# A helical minibinder against a cucurbit SUMO-like protein

A surface that mixes aromatic side chains, an exposed strand edge and many charges poses a chemical problem: a binder must cover the nonpolar parts while compensating polar groups for the water they lose. Here that surface belongs to small ubiquitin-related modifier 1-like from Cucurbitaceae.

Target sequence: MSKREESTRKPESEPDPEYVNIKVNGQDGSEVYFRVRKKTQLKKLMASYCQRQGQDQRIVAFLLDGHHITGNQTPEQLELKDGDEIDAMNHHGGGGGANCGFL

The starting design is a 93-residue minibinder: SEILERIERRLSEAKSVADMRRAAEEFVEELEAMVSSEEVAEAIEFEMMSEVLQAEMAEKKKGAPLSEEEKQKFKEDILRAARRLMKLALENQ

This is the structural model for those sequences.
Amino acid sequence: MSKREESTRKPESEPDPEYVNIKVNGQDGSEVYFRVRKKTQLKKLMASYCQRQGQDQRIVAFLLDGHHITGNQTPEQLELKDGDEIDAMNHHGGGGGANCGFL
Amino acid sequence: SEILERIERRLSEAKSVADMRRAAEEFVEELEAMVSSEEVAEAIEFEMMSEVLQAEMAEKKKGAPLSEEEKQKFKEDILRAARRLMKLALENQ
């Protein structure tokens, strides 16, 4: 059986070296999980997180080990490993609900 | 649409989180075949499989199979996402 197409997007019980599972921790103690390709920019994860939490993406900072990260960075560039955690923190007031253009 | 009816039926028949994953995967395959943009196809997969991942992680954290009530919650979340993604796919054929 080939490992070509069937394995590309469907990690069953086995790790897929092209993906990492990332946990995003909110200040309210919430935890949201994402499976992201290592070479894909994190902007989709960030937008999805904000949408799920009802937060304006412009007021949410994402931190890896206390350092700000941007949506143009990838898990590969950040050397993220399976189970690594990103912190989502509000850094400017206003409070949520604003839709930040997520598709 | 027939695609939404299929995932709704498969979710109603799902007895485990693994069944939910299978239903979601089939839905993603059907929607990906509708869209011409690789970027939109990737977004569809990402969003749908993220909903399944929440159920999988809840079960892992619990250390036991989800209750019927917990499963119903996640099935509803998955179906809500499916409806939203179907609309996206139709707008991007």
């Amino acid at each position: 059986m080939s490992k070509r197409e069937e394995s590309t997007r469907k990690p069953e019980s086995e790790p897929d070296p092209e993906y990492v599972n990332i946990k995003v921790n909110g200040q309210d103690g919430s935890e949201v999980y994402f499976r992201v390709r290592k070479k894909t920019q994190l902007k989709k994860l960030m937008a999805s997180y904000c949408q799920r939490q009802g937060q304006d993406q412009r007021i949410v900072a994402f931190l890896l080990d206390g350092h700000h990260i941007t949506g143009n960075q990838t898990p590969e560039q950040l050397e993220l490993k399976d189970g690594d955690e990103i912190d989502a923190m509000n850094h400017h007031g206003g409070g949520g609900g604003a839709n930040c253009g997520f598709l | 649409s027939e695609i939404l009816e299929r995932i709704e039926r498969r979710l109603s028949e799902a007895k485990s989180v693994a069944d939910m994953r299978r239903a979601a995967e089939e839905f993603v395959e059907e929607l990906e075949a509708m869209v011409s943009s690789e970027e939109v196809a990737e977004a569809i997969e990402f969003e749908m499989m993220s909903e399944v991942l929440q159920a999988e992680m809840a079960e892992k954290k619990k250390g036991a199979p989800l209750s019927e009530e917990e499963k119903q919650k996640f099935k509803e979340d998955i179906l809500r996402a499916a409806r939203r993604l179907m609309k996206l796919a139709l707008e991007n054929q």

All structures are computed, so every effect on binding is a prediction rather than a measurement. Each variant is compared with its parent, the best design so far. Mutated positions are the binder's, and target residues are always labelled as such.

## The central helix and its flanks

The first variant changes E to Y at position 25, E to D at 29, S to K at 36 and F to L at 46. The modelled interaction is essentially unchanged, and the starting design remains the parent. On helix 3, L46 keeps the phenylalanine's contacts with target F34, K44 and L45 and adds target V36. On helix 2, D29 loses a salt bridge to target R9, so gains and losses may cancel.

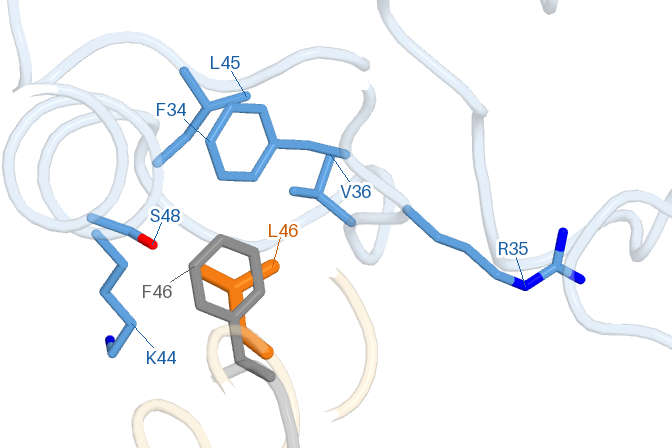
F to L at position 46, with the old side chain gray, the new one orange, and target residues including F34, V36, K44 and L45 blue. Dashes in these pictures mark polar contacts in a single prediction; a bond that most other predictions lack is treated as absent in the text.

Changing E to W at position 51 and M to F at 57 makes the modelled interaction much weaker. W51 lies against target R52 but cannot form the glutamate's salt bridge. F57 touches target N21 as well as Y33, and the binder shifts. Either the lost charge pair or the added bulk could be responsible.

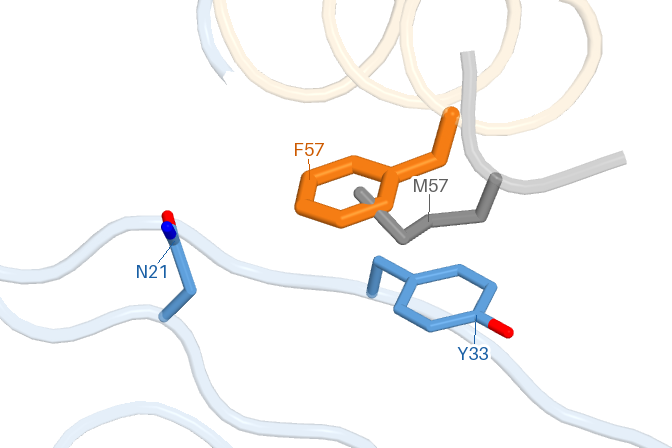
M to F at position 57, beside target N21 and Y33.

With E to V at position 32 and K to E at 61, the modelled interaction holds about level. Salt bridges to target R9 and E31 disappear, and the binder repositions. E61 faces the like charge of target E31, but it also rests on target Y33 and hydrogen-bonds to it, which may compensate.

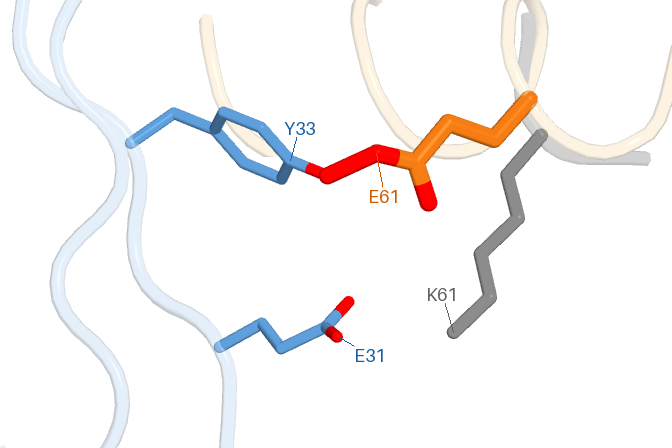
K to E at position 61, near target E31 and Y33.

The next variant combines A to T at position 43 with F to L at 46, and the modelled interaction gets much stronger. Alanine only grazes target K44, whereas threonine, with its hydroxyl, forms a hydrogen bond to it. L46 sits against target F34 and K44, while binder Q54 gains contact with target V32 and binder K61 bonds to target Y33. Since L46 also appears in an earlier neutral variant, T43 is a plausible contributor, though neither mutation is isolated. Both are carried forward.

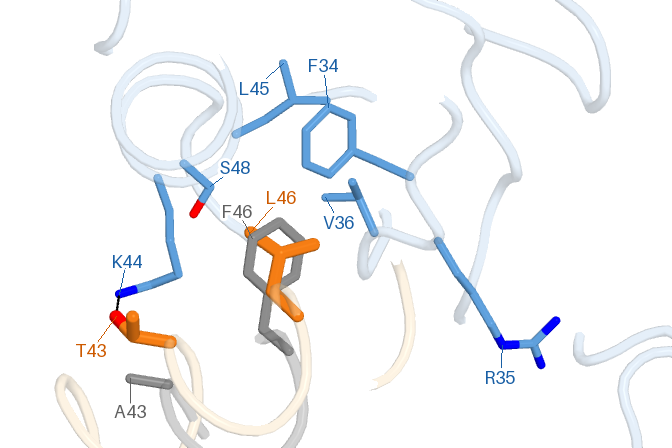
F to L at position 46 and A to T at 43, with target F34, K44 and their neighbours.

## The strand edge and the target helix

Mutating Q to N at position 54 and M to W at 57 strengthens the modelled interaction. The shorter N54 gives up packing against target V32 and Y33 but keeps the hydrogen bond to the latter's backbone. W57 takes over methionine's contact with that tyrosine, and binder D77 on helix 4 gains a salt bridge to target R52. The pair may let the helices settle more favorably, and this variant becomes the parent.

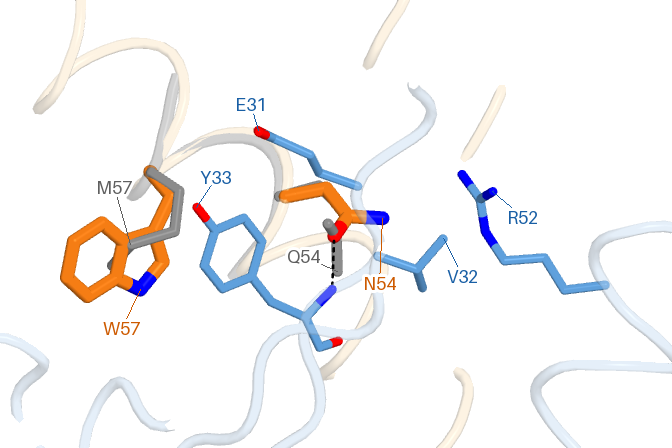
Q to N at position 54 and M to W at 57, near target V32, Y33 and R52.

E to W at position 42, together with D to Y at 77, leaves the modelled interaction about as strong as before. W42 spreads across target Y19, V36, R37, T40 and K44, but Y77 forfeits the salt bridge to target R52, and binder E39 loses a backbone hydrogen bond to target K44. The added packing may merely offset these losses, and the parent stays.

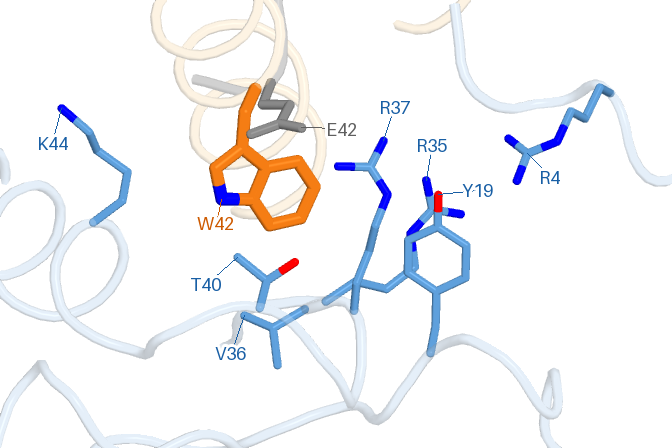
E to W at position 42, among target Y19, V36, R37, T40 and K44.

The modelled interaction after E to Q at position 47 and L to Y at 53 is weaker. Q47 preserves both packing and hydrogen bonding with target S48. Y53 keeps target F34 and R35 but loses target Y33, suggesting that the ring fits the strand less well than leucine. Binder R84 also loses its hydrogen bond to target Q51.

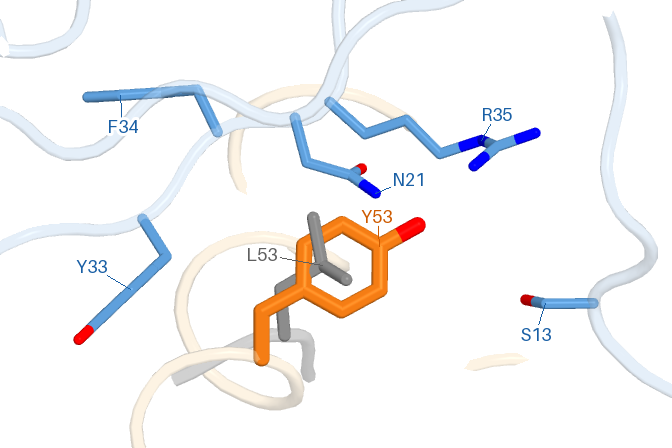
L to Y at position 53, alongside target Y33, F34 and R35.

Two acidic side chains shorten next, E to D at positions 32 and 42, and the modelled interaction weakens sharply. Position 32 has no lasting contact either way, while D42 gains a salt bridge to target R37. Farther along helix 3, S50 loses its hydrogen bond to the target Y33 backbone and E51 stops packing against target R52. The new charge pairing may come at the expense of the central fit.

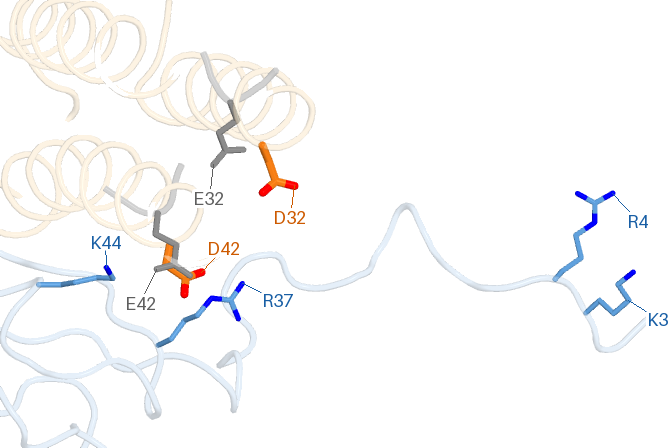
E to D at positions 42 and 32, with target K3, R4, R37 and K44.

A variant with E to L at position 32, E to V at 45, L to F at 46 and K to E at 61 has a much weaker modelled interaction. L32 and V45 do not engage the target. F46 touches more of it than leucine does, but E61 replaces attraction to target E31 with repulsion, and binder E39 loses its backbone bond to target K44. Because E61 is tolerated in an earlier variant, the cause remains uncertain.

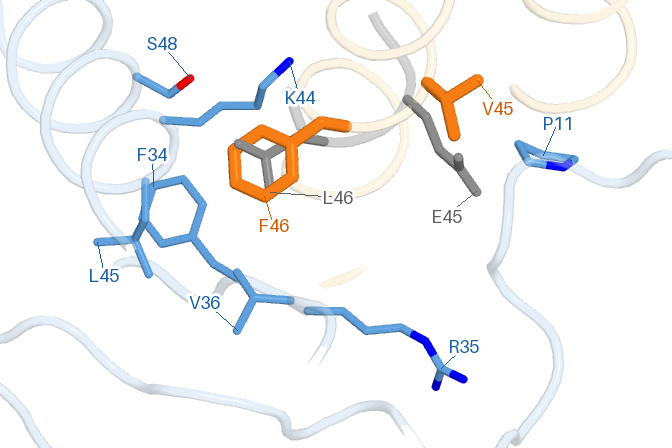
L to F at position 46 and E to V at 45, near target F34, V36, K44, L45 and S48.

Replacing E with T at position 47 and E with D at 51 greatly weakens the modelled interaction. The hydrogen bond to target S48 and the salt bridge to target R52 survive, but the shorter side chains no longer pack against these partners. Hydrogen bonds from binder E39 and T43 to target K44 also vanish. Glutamate's length therefore seems to matter along the target helix.

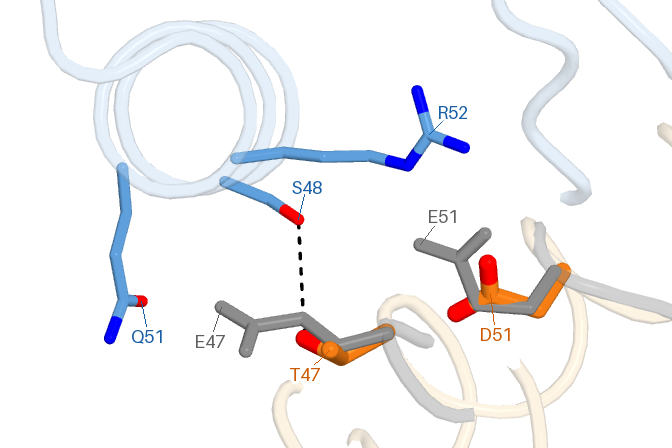
E to T at position 47 and E to D at 51, opposite target S48, Q51 and R52.

When E changes to H at position 39 and N to S at 54, the modelled interaction gets much weaker. H39 hydrogen-bonds to target K44 without forming a salt bridge, and binder T43 loses its bond to that lysine. S54 appears too short to reach the target Y33 backbone. Polar anchors thus suffer at separate points along helix 3.

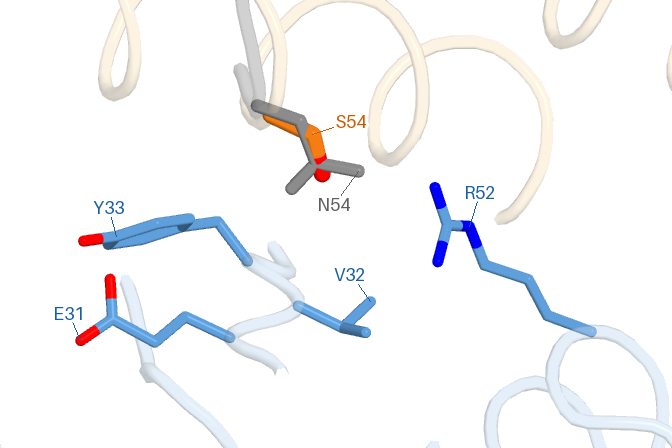
N to S at position 54, near target E31, V32, Y33 and R52.

## Around the target's aromatic residues

The next variant carries E to K at position 32, E to V at 45, W to M at 57 and K to R at 87. The modelled interaction shows no clear change, so the parent is retained. Of these positions, only 57 steadily contacts the target, and methionine covers target Y33 as tryptophan does. A large ring appears unnecessary there.

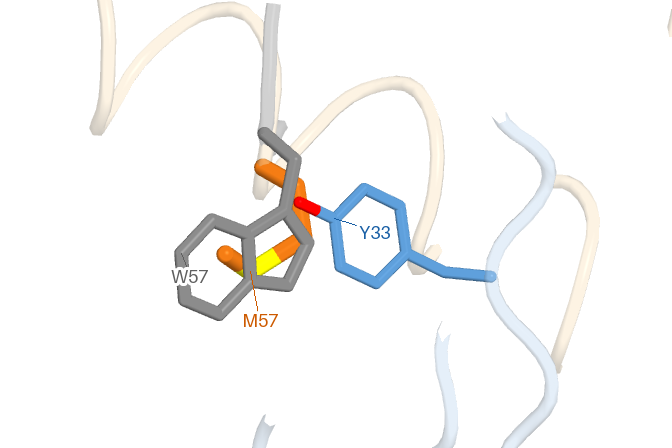
W to M at position 57, beside target Y33.

L to R at position 53 with R to Q at 84 yields a much weaker modelled interaction. In the parent, L53 lies across target Y33, F34 and R35, and R84 bonds to target Q51. The variant cannot be placed reliably on the target, so its contacts are unknown. Introducing a positive charge into a packed site beside target R35 is one plausible cost.

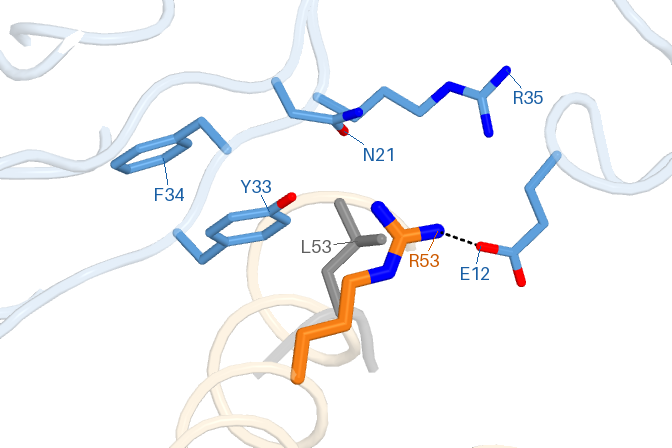
L to R at position 53, with target Y33, F34 and R35.

After N to Q at position 54 and W to R at 57, the modelled interaction is far weaker. Q54 keeps the backbone bond to target Y33 and adds packing against target V32 and Y33, while R57 still touches that tyrosine. These contacts do not explain the decline.

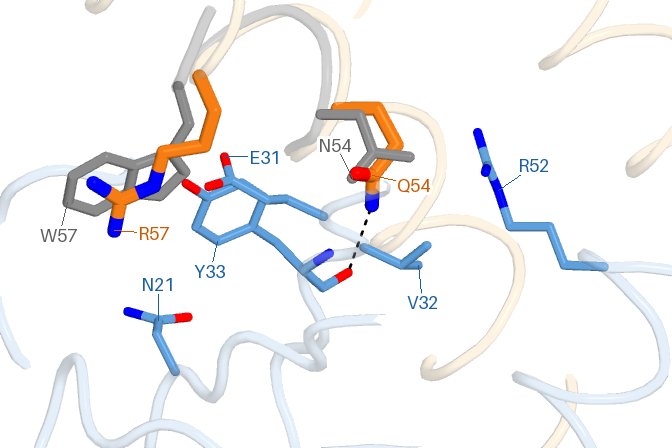
N to Q at position 54 and W to R at 57, near target N21, V32 and Y33.

Combining L to M at position 46, S to I at 50, L to W at 53 and K to F at 61 substantially weakens the modelled interaction. M46 and W53 retain their predecessors' partners, but I50 lacks the hydroxyl for bonding to the target Y33 backbone, and F61 loses the salt bridge to target E31. The binder shifts, and helix 4 loses polar links to target Q51 and R52. Added nonpolar bulk apparently cannot replace these interactions.

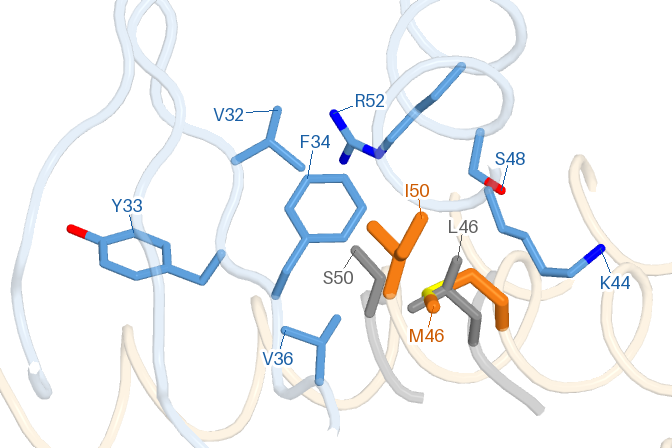
L to M at position 46 and S to I at 50, facing target Y33, F34 and K44.

## The target's N-terminal segment and the adjoining strands

Another variant changes A to G at position 24, E to R at 25, W to M at 57 and Q to R at 72. The modelled interaction gets stronger, and all four mutations pass into the new parent. Unlike the glutamate, R25 engages the target, resting on target T8 and forming a salt bridge with target E12, despite the nearby positive charge of target R35. Binder R21 gains hydrogen bonds to the backbone of target T8 and K10. G24 and R72 make no lasting contact and M57 stays on target Y33, so the gain plausibly comes from helix 2 holding the N-terminal segment.

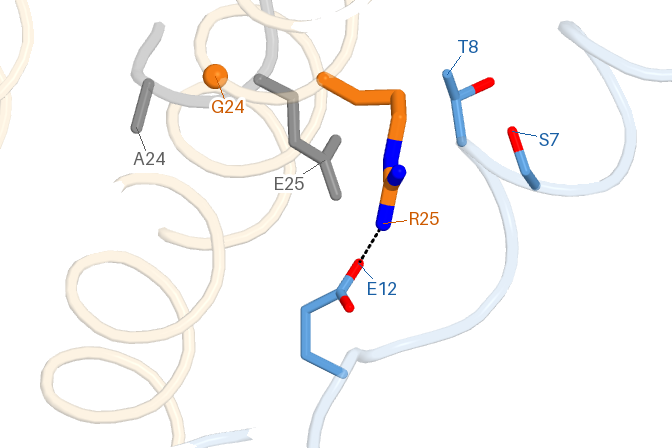
E to R at position 25 and A to G at 24, near target S7, T8 and E12.

With E to R at position 45 and L to P at 46, the modelled interaction weakens. R45 still touches target Y19 but loses the hydrogen bond to it and the salt bridge to target R37. P46 only brushes the surface, whereas leucine packs against target F34, V36 and K44. Proline may also distort helix 3, since it lacks a backbone amide hydrogen.

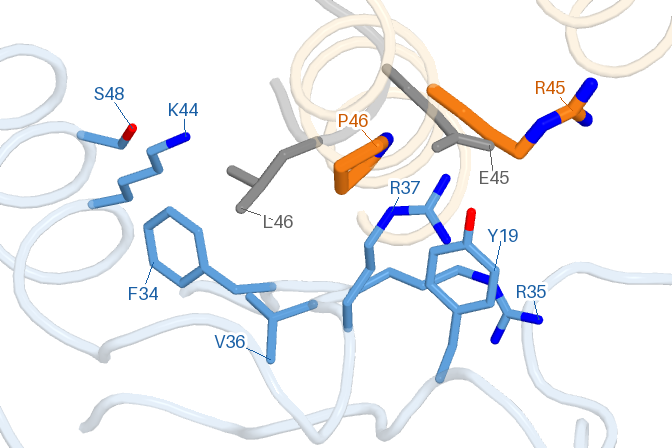
L to P at position 46 and E to R at 45, with target Y19, F34, V36 and R37.

Changing R to F at position 21, E to L at 29, E to G at 42 and E to I at 51 leaves the modelled interaction much weaker. F21 loses the backbone bonds to target T8 and K10, and G42 no longer reaches target K44. L29 and I51 give up salt bridges to target R4 and R52, and binder R25 separates from target E12. The losses are too widespread to assign to one mutation.

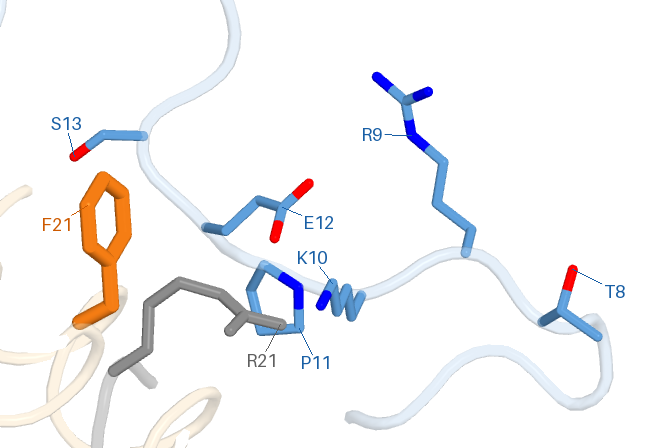
R to F at position 21, beside target T8 through S13.

L to W at position 46 is paired with E to K at 56, and the modelled interaction becomes far weaker. W46 finds contacts with target F34, L45 and S48 and bonds to the target R35 backbone. K56, however, loses the glutamate's hold on target P11, E12 and S13, and binder R21 releases target T8 and K10. Disengagement of this segment may outweigh anything the tryptophan adds.

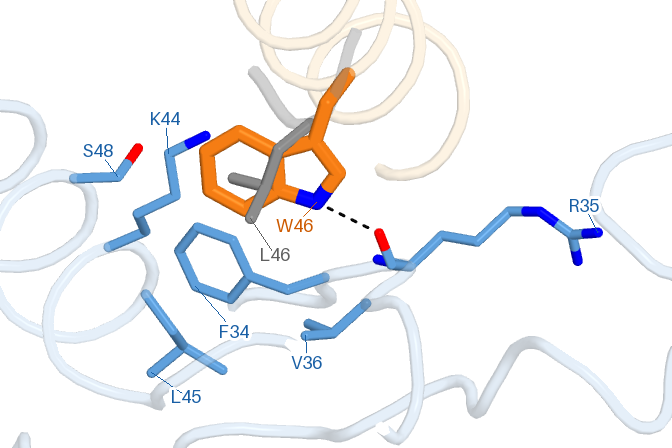
L to W at position 46, among target F34, R35, L45 and S48.

## The interface as a whole

The best design carries A to G at position 24, E to R at 25, A to T at 43, F to L at 46, Q to N at 54 and Q to R at 72, with position 57 back at methionine. Its modelled interaction is much stronger than the starting design's, and its interface is predicted with confidence.

Final sequence: SEILERIERRLSEAKSVADMRRAGREFVEELEAMVSSEEVAETIELEMMSEVLNAEMAEKKKGAPLSEEEKRKFKEDILRAARRLMKLALENQ

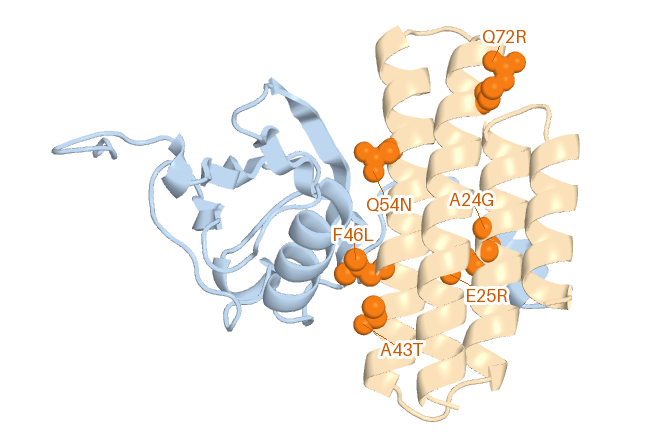
The final complex, with the target pale blue, the binder pale orange and side chains that differ from the start as orange spheres.

The predictions favor an interface centred on helix 3, with medium-sized nonpolar side chains: L46 against target F34, V36 and K44, L53 across the strand, and methionine or tryptophan at 57 on target Y33. Compact polar residues, S50 and N54, bond to the strand backbone. Along the target helix, the preferred partners are E39 and T43 for target K44, and full-length glutamates at 47 and 51 for target S48 and R52.

At the flanks, the predictions favor R21, R25, E29 and E56 to hold the N-terminal segment, E45 for target Y19 and R37, and D77 and R84 for target R52 and Q51. They disfavor variants that shorten the central glutamates, put proline in helix 3, place arginine at 53 or 57 or a large ring at 53, or trade several polar anchors for nonpolar bulk. Because the mutations come in groups, each preference for an individual position remains an inference.